# Recognition of a Mov34/MPN/PAD-1 family protein by a minibinder

The target is a Mov34/MPN/PAD-1 family protein from Comamonadaceae, possibly a single domain of it.

Target sequence: MHTALAFRHALKVGAFILIEPTVASALAKHRQIASTDSEAGGILLGLRRGDHIHCTDYTEPGPKDRRSRNAFYRDQSHHQERALELWHGSGGLIDYLGEWHTHPQMHPIPSSTDLREWQLLLHRYSGPLLFAVQGTSEALWVGLGQGSAVTQLAPVALEPAKSDSI

Starting binder: MEALRLTAEESKKVWRAIDEAYREIQRRVKNGELGTPEEVEEAEEEDRKAIIELFKKILKKRKEQQQ

Predicted starting complex, target first:
Amino acid sequence: MHTALAFRHALKVGAFILIEPTVASALAKHRQIASTDSEAGGILLGLRRGDHIHCTDYTEPGPKDRRSRNAFYRDQSHHQERALELWHGSGGLIDYLGEWHTHPQMHPIPSSTDLREWQLLLHRYSGPLLFAVQGTSEALWVGLGQGSAVTQLAPVALEPAKSDSI
Amino acid sequence: MEALRLTAEESKKVWRAIDEAYREIQRRVKNGELGTPEEVEEAEEEDRKAIIELFKKILKKRKEQQQ
Repeated sequence: MHTALAFRHALKVGAFILIEPTVASALAKHRQIASTDSEAGGILLGLRRGDHIHCTDYTEPGPKDRRSRNAFYRDQSHHQERALELWHGSGGLIDYLGEWHTHPQMHPIPSSTDLREWQLLLHRYSGPLLFAVQGTSEALWVGLGQGSAVTQLAPVALEPAKSDSI
Repeated sequence: MEALRLTAEESKKVWRAIDEAYREIQRRVKNGELGTPEEVEEAEEEDRKAIIELFKKILKKRKEQQQ
């Protein structure tokens, strides 16, 4: 089943984040299902169209990354090389959006360490950054960071509430 | 809470609408039809409203199919 994931933008009403099926599938493939599976991670790549974000591409763990059950330390070289390939191959359209990693829990929640590391990224980049944490089930935690704040993204609602929200 | 899952057709339609709207604003800026940041923001707001309506149509269609 090839489905995309749609989220509301946390900071701009009416803007959306779309995560392509290939990205969602790749993150799911790295789930820490077995007790010996190491944490995986990478960067998220895609397009910005005004405030809308379209996550179309990603990087995956490589041999230089340092990994354990509960930690992923990304070696810059492999991930940066892939990002540059996509940026060049797309004529500069596909660019850095943020990062992803996995947790060995069913209901993924960013840790205090995750939040500190994301704050460092947010100091280095001017635009909002996209963060995703893949748990052991189908659950994917997705957040948007800007400035000093990281906010979990809400899905596009299926049921209207008393308020006019989507 | 799960993210809304879009079919391939729905995803293509949504992104096409977003991309077309963005490109039109860029064209209007380039040719002088939108000259101030306030004019650009107003145009972007109108486009965001249109994208919201597209999502509402998708959600309505799913509701009808569930009945």

All structures and effects on binding described here are computed predictions, plausible but not measured.

## The first helix

The first mutant, S11V, replaces a serine in the binder's first helix that hydrogen-bonds to target Glu20. Predicted affinity is about the same, and the starting design remains the incumbent, the best design so far. Val11 packs against target Leu18 instead, but a backbone hydrogen bond to target Ala6 disappears elsewhere, so gains and losses may cancel.

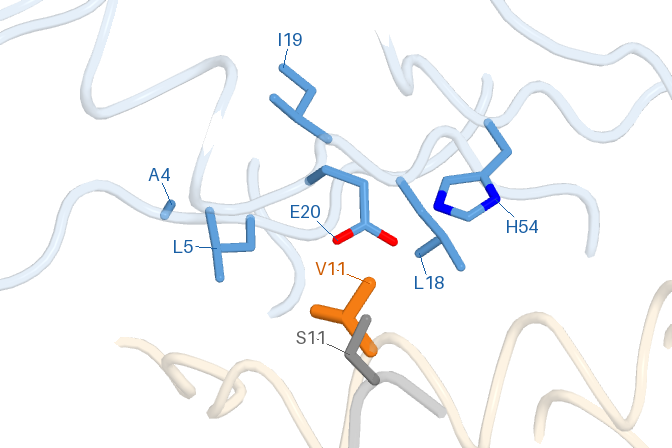
S11V near target Leu18 and Glu20, with the old side chain in gray, the new one in orange and target residues in blue. In every panel, a dashed line is a polar contact in that particular model; the text follows the consensus of the predictions, so the two can differ.

W15A removes a tryptophan that rests on target Arg49 and His54 and hydrogen-bonds to the latter. The modelled interaction gets stronger, and this mutant becomes the incumbent. Ala15 only grazes target Leu18, Glu20 and His54, so its contacts do not explain the gain. Perhaps the indole is too bulky to let the helix settle.

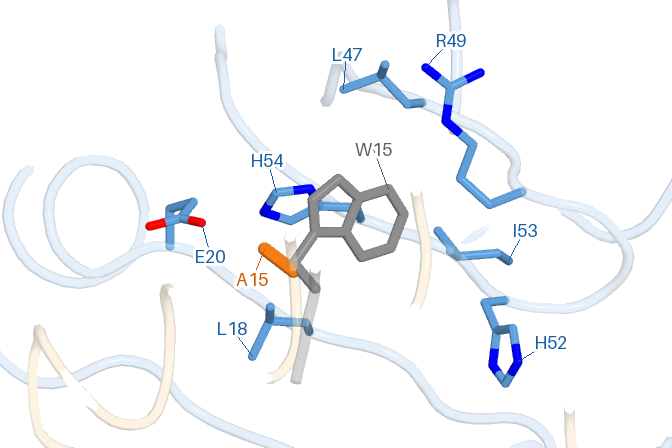
W15A with target Leu18, Glu20, Arg49 and His54.

## The two ends of the binder

Near the end of the second helix, L59I alters a leucine that packs on target Ala157 and Leu158. The modelled interface is comparable, and the edit is not kept. Ile59 merely brushes Ala157, which suggests that close packing here contributes little.

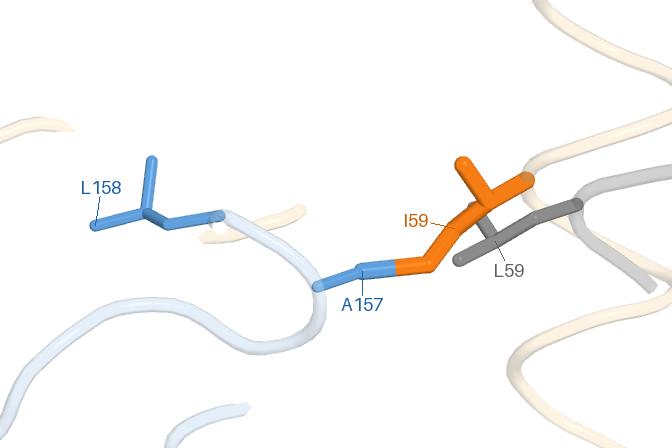
L59I beside target Ala157 and Leu158.

A3G trims an N-terminal loop alanine lying against target Leu5 and Phe7. This mutant is predicted to bind more tightly and takes over as the incumbent. Gly3 makes only glancing contact with target Leu5, Ala6, Phe7 and Pro155, and binder Ile52 loses its contact with target Gly14. The benefit may come from backbone freedom just ahead of the binder's short strand.

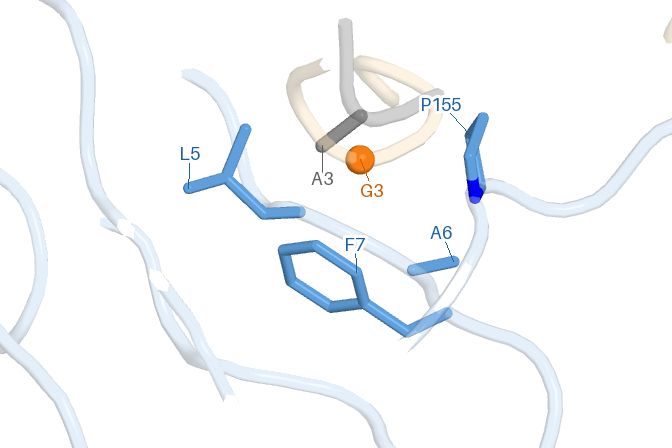
A3G with target Leu5, Ala6, Phe7 and Pro155.

## The target's Lys12 loop

Binder Arg48 packs along target Lys12, Gly14 and Ala15, hydrogen-bonds to the backbone of Val13 and forms a salt bridge with Asp51, although it sits near Lys12's like charge. With R48L, the modelled interface deteriorates sharply. Leu48 packs only on target Gly14 and Phe16, and the salt bridge from binder Glu41 to Lys12 is also lost. A hydrocarbon side chain apparently cannot replace arginine's polar hold on this loop.

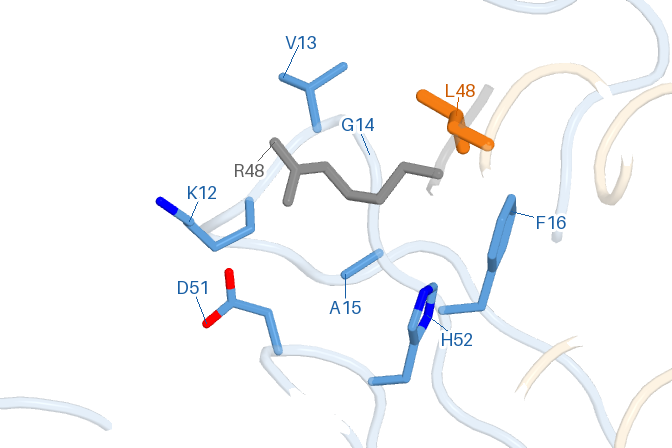
R48L with target Lys12 through Phe16 and Asp51.

R48V puts a shorter, branched side chain in place of the same arginine. Predicted affinity is lower, though the drop is smaller than with leucine, and Arg48 stays. Val48 likewise touches target Gly14 and Phe16, and the Glu41 bridge again breaks. A hydrogen bond from binder Ser11 to target Glu20 may soften the loss. Both mutants suggest that arginine's reach and polar tip outweigh any repulsion from Lys12.

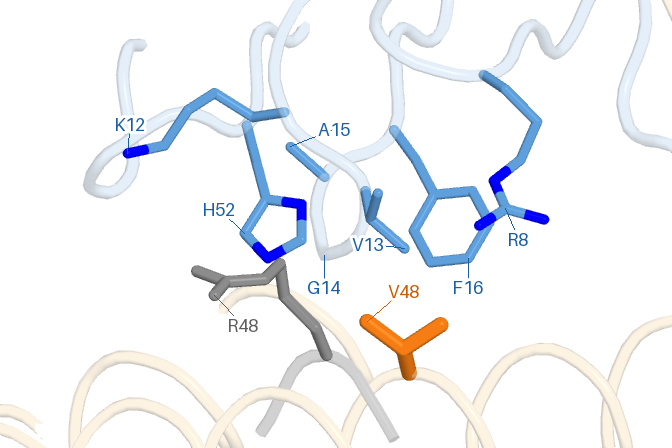
R48V with target Lys12, Val13, Gly14, Ala15 and Phe16.

## The rim of the interface

The next mutant combines E2A and K56Q. Binder Glu2 skims target Phe7, Glu138, Ala139 and Pro155, while Lys56 packs on target Leu158. Predicted binding is essentially unchanged, and neither edit is retained. Ala2 still skims Phe7 and Pro155, and Gln56 keeps the Leu158 contact. Neither charge seems important, although opposing effects could be hidden within the pair.

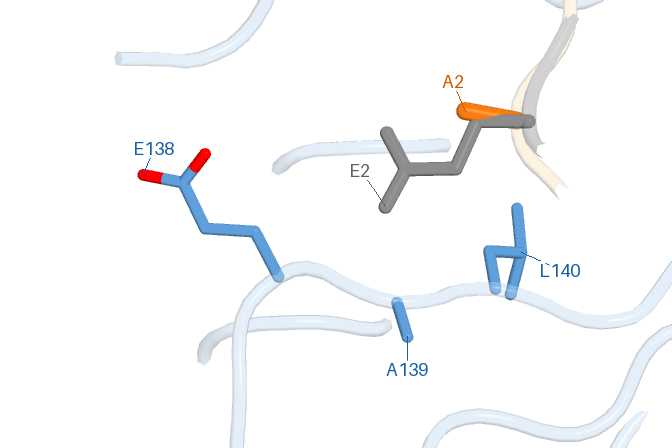
E2A near target Glu138, Ala139 and Leu140.

E2Y places an aromatic ring at that loosely engaged glutamate position. The modelled interaction holds steady, as does the incumbent. Tyr2 does pack on target Glu138 and Ala139, but covering this small, partly charged patch probably offers little hydrophobic reward.

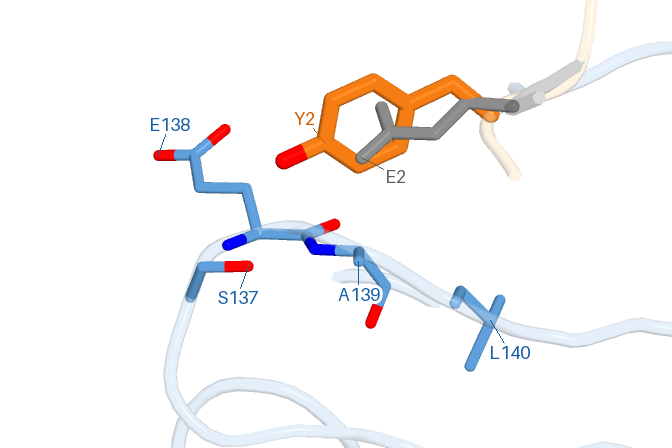
E2Y against target Glu138 and Ala139.

## The paired strand and the hydrophobic patch

F55A removes the ring of a second-helix phenylalanine that contacts target Ala6, Phe16, Val156 and Leu158. The edit is predicted to diminish binding greatly and is dropped. The mutant cannot be placed on the target with confidence, so its contacts are unknown. The ring presumably fills a nonpolar hollow that a methyl group would leave empty.

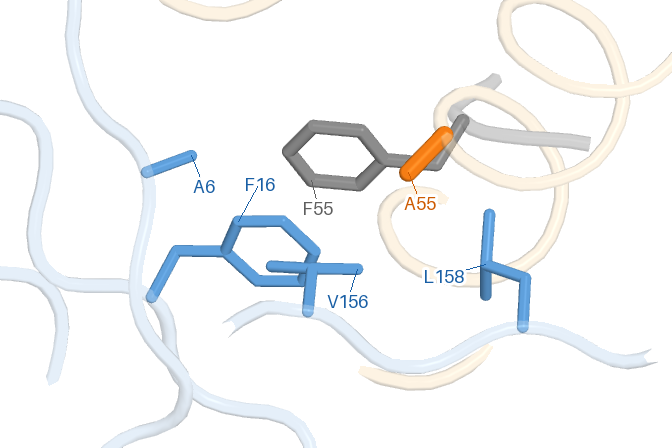
F55A with target Ala6, Phe16, Val156 and Leu158.

Binder Leu6 pairs with the target's strand through a backbone hydrogen bond to Ala4. L6V leaves predicted affinity about level and is not adopted. Val6 keeps that bond and packs on Ala4, as suits a residue that favors strands. Binder Arg48 loses its packing on target Lys12 and its bridge to Asp51, hinting that these are not its decisive contacts.

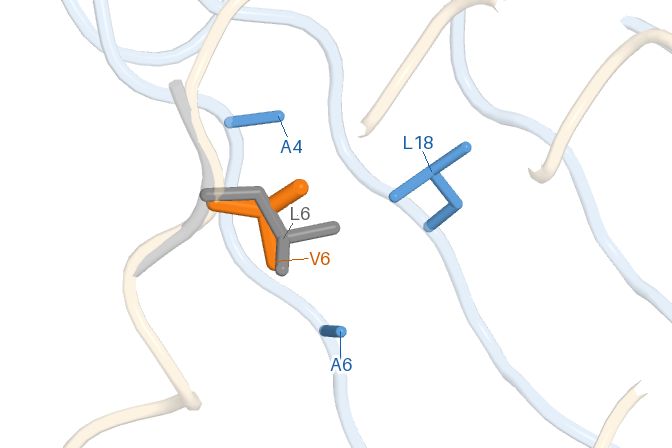
L6V with target Ala4, Ala6 and Leu18.

L6S makes the same strand-pairing leucine small and polar. This mutant is predicted to bind far more weakly, and the incumbent stands. No reliable bound arrangement emerges. Serine has the same backbone groups as leucine and valine, so the pairing probably also needs a hydrophobic side chain to shield it or hold the strand in position.

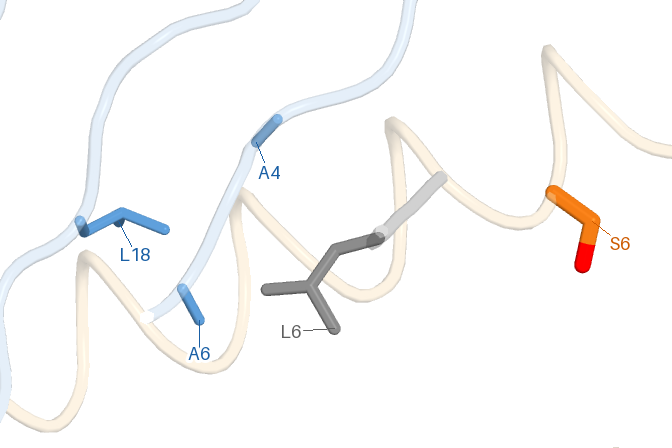
L6S laid onto the incumbent's pose, near target Ala4, Ala6 and Leu18.

L4R changes the strand's other leucine, which forms a backbone hydrogen bond with target Ala6 and packs on Val156. The modelled interaction gets much weaker, so the edit is discarded. Again the mutant's placement is too uncertain to yield contacts. Burying a long, charged side chain against valine would probably be costly and could disturb the pairing.

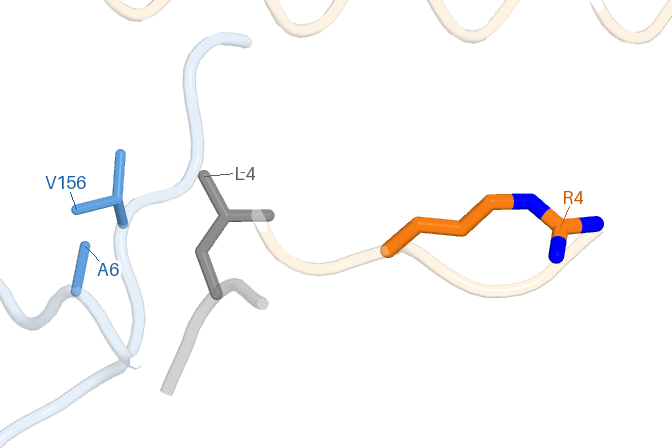
L4R laid onto the incumbent's pose, beside target Ala6 and Val156.

F55Y adds a hydroxyl to the binder ring that meets target Ala6, Phe16, Val156 and Leu158. Predicted affinity is lower, and phenylalanine stays. Tyr55 keeps these contacts except for Leu158, and its hydroxyl finds no hydrogen-bonding partner on the target. Together with the alanine mutant, this suggests a site that needs both bulk and nonpolar character.

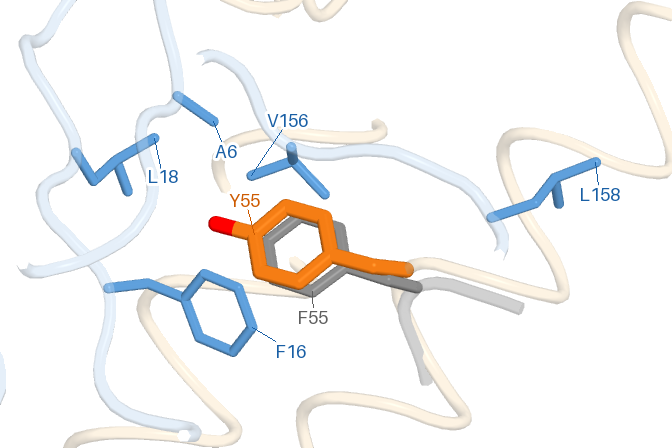
F55Y among target Ala6, Phe16, Leu18, Val156 and Leu158.

## Around target Phe16 and His52

I52T replaces a second-helix isoleucine that packs on target Phe16. The modelled interface improves, making this mutant the incumbent. Thr52 retains the contact, while binder Asp47 gains a hydrogen bond to target His52, Ile51 packs on that histidine, and Leu59 reaches target Ala157. The smaller side chain may let the helix seat better, enough to outweigh a lost salt bridge between binder Arg5 and target Glu138.

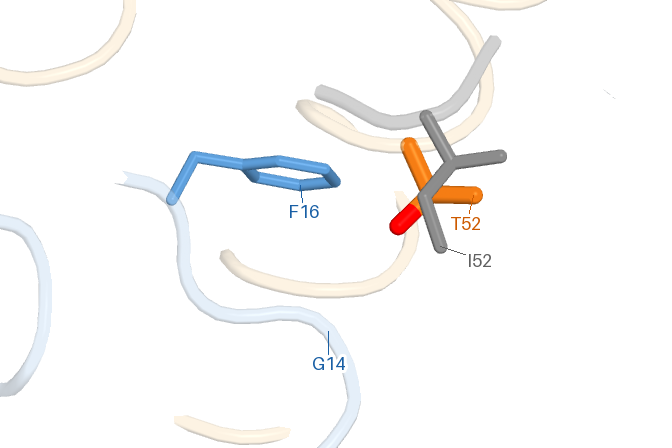
I52T beside target Gly14 and Phe16.

E2S and I18F arrive together. Binder Glu2 lies lightly against target Phe7, Glu138, Ala139 and Pro155, and Ile18 packs on target Arg49 and His52. The pair is predicted to boost binding, and both edits enter the incumbent. Ser2 remains peripheral, whereas Phe18 spreads over target Phe16, Leu18, Arg49, His52 and His54, and binder Val14 now meets Leu18. An aromatic ring suits these flat and nonpolar side chains, but neither edit is tested alone, so the gain belongs to the pair.

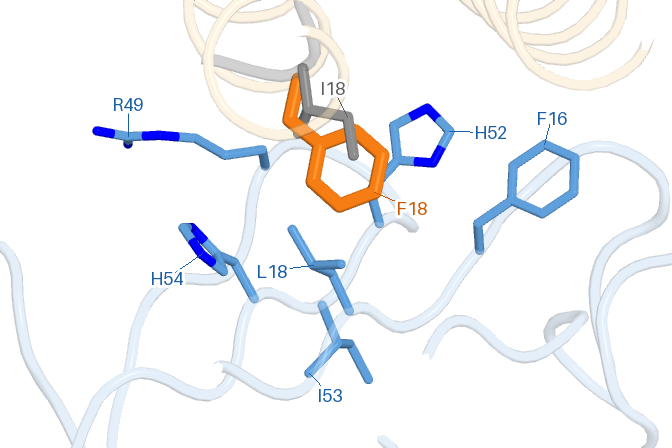
I18F with target Phe16, Leu18, Arg49, His52 and His54.

## Along the two helices

A8P introduces proline at the start of the binder's first helix, where Ala8 has no lasting contact with the target. Predicted affinity hardly moves, and the edit is left behind. Pro8 also stays clear of the target, and a helix's first turn generally accommodates proline.

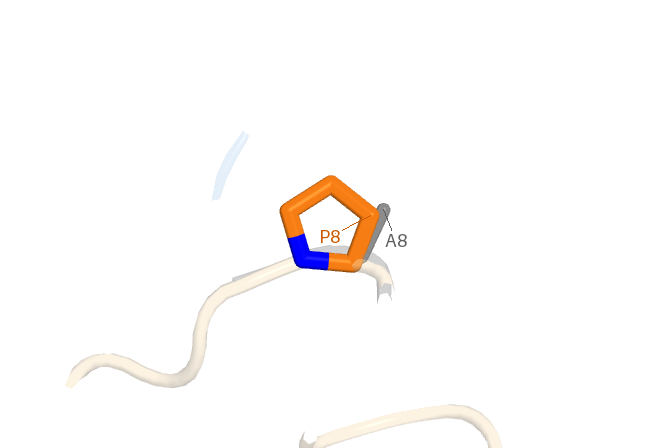
A8P, with no target residue close enough to be drawn.

E41Q and L59M alter binder Glu41, which forms a salt bridge with target Lys12, and Leu59, which packs on target Ala157 and Leu158. The double mutant is predicted to bind more weakly and is set aside. Gln41 has no stable target contact, Met59 keeps only Leu158, and binder Thr52 leaves target Phe16. New contacts from binder Ser2 to the backbone of target Leu140 and from Phe55 to Leu158 evidently do not compensate. The lost bridge is a plausible cause, as it also breaks in both Arg48 mutants, but the two edits cannot be separated.

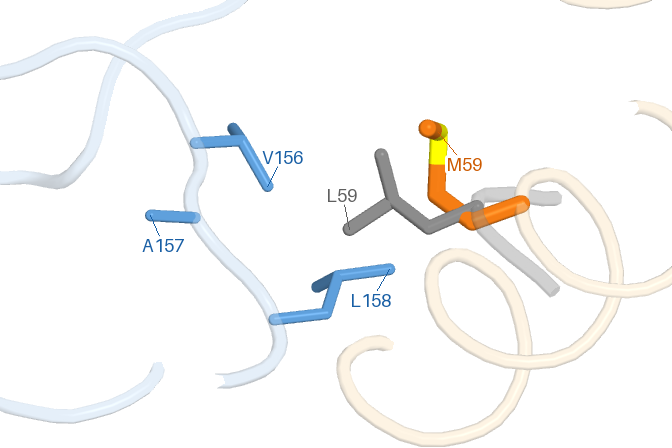
L59M near target Val156, Ala157 and Leu158.

R23N replaces a first-helix arginine that has no persistent partner on the target. The modelled interaction is about as strong as before, and the incumbent is unchanged. Asn23 only just reaches target Arg49, probably too lightly to matter.

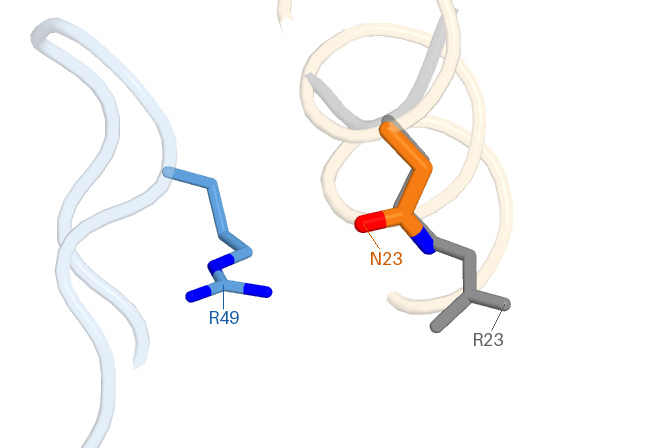
R23N near target Arg49.

I51V shortens a binder isoleucine that packs on target Phe16 and His52. Predicted binding is similar, so the edit is not carried forward. Val51 preserves both contacts, suggesting that the extra carbon is dispensable.

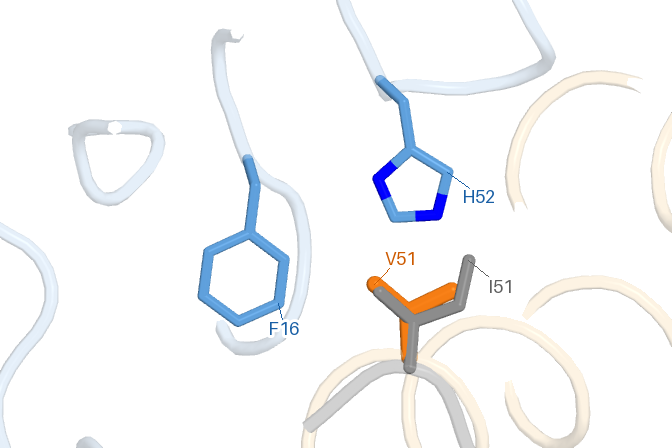
I51V with target Phe16 and His52.

## What the target wants from a binder

The best design overall carries E2S, A3G, W15A, I18F and I52T. Its interface is modelled with confidence, and it is predicted to bind far more tightly than the starting design.

Final binder: MSGLRLTAEESKKVARAFDEAYREIQRRVKNGELGTPEEVEEAEEEDRKAITELFKKILKKRKEQQQ

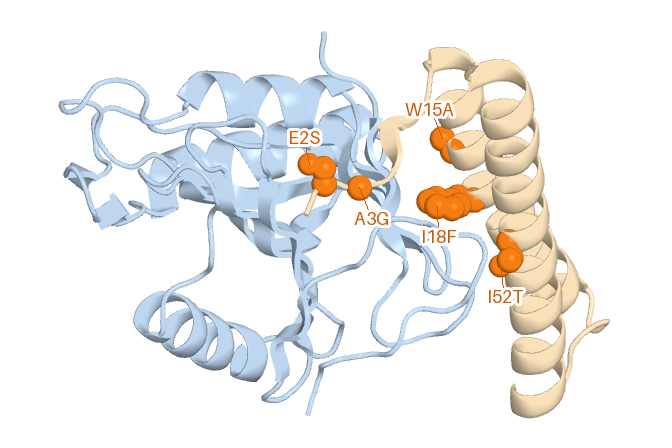
The whole final complex, with the target in pale blue, the binder in pale orange and the side chains that differ from the start as orange spheres.

The predictions favor a short binder strand paired with target Ala4 and Ala6 and backed by hydrophobic side chains: leucine at position 4, and leucine or valine at 6. Nearby, they favor phenylalanine at binder position 55, against target Ala6, Phe16 and Val156. Arginine at 4, serine at 6 and alanine at 55 carry large predicted penalties, and even tyrosine at 55 is disfavored.

At the target's Lys12 loop, the preference is for polar contacts. Binder Arg48 reaches the backbone of target Val13, and aliphatic replacements are to be avoided. Binder Glu41, paired with Lys12, also seems worth keeping, though its role is never isolated.

Elsewhere, the predictions favor smaller side chains at several binder positions, namely Gly3, Ala15 and Thr52. They also favor Phe18, introduced alongside Ser2, across the target face from Phe16 to His54, with binder Asp19 and Tyr22 engaging target Arg49 nearby. Binder positions 2, 8, 11, 23, 51, 56 and 59 each tolerate at least one substitution, and extra packing at the rim brings no predicted gain.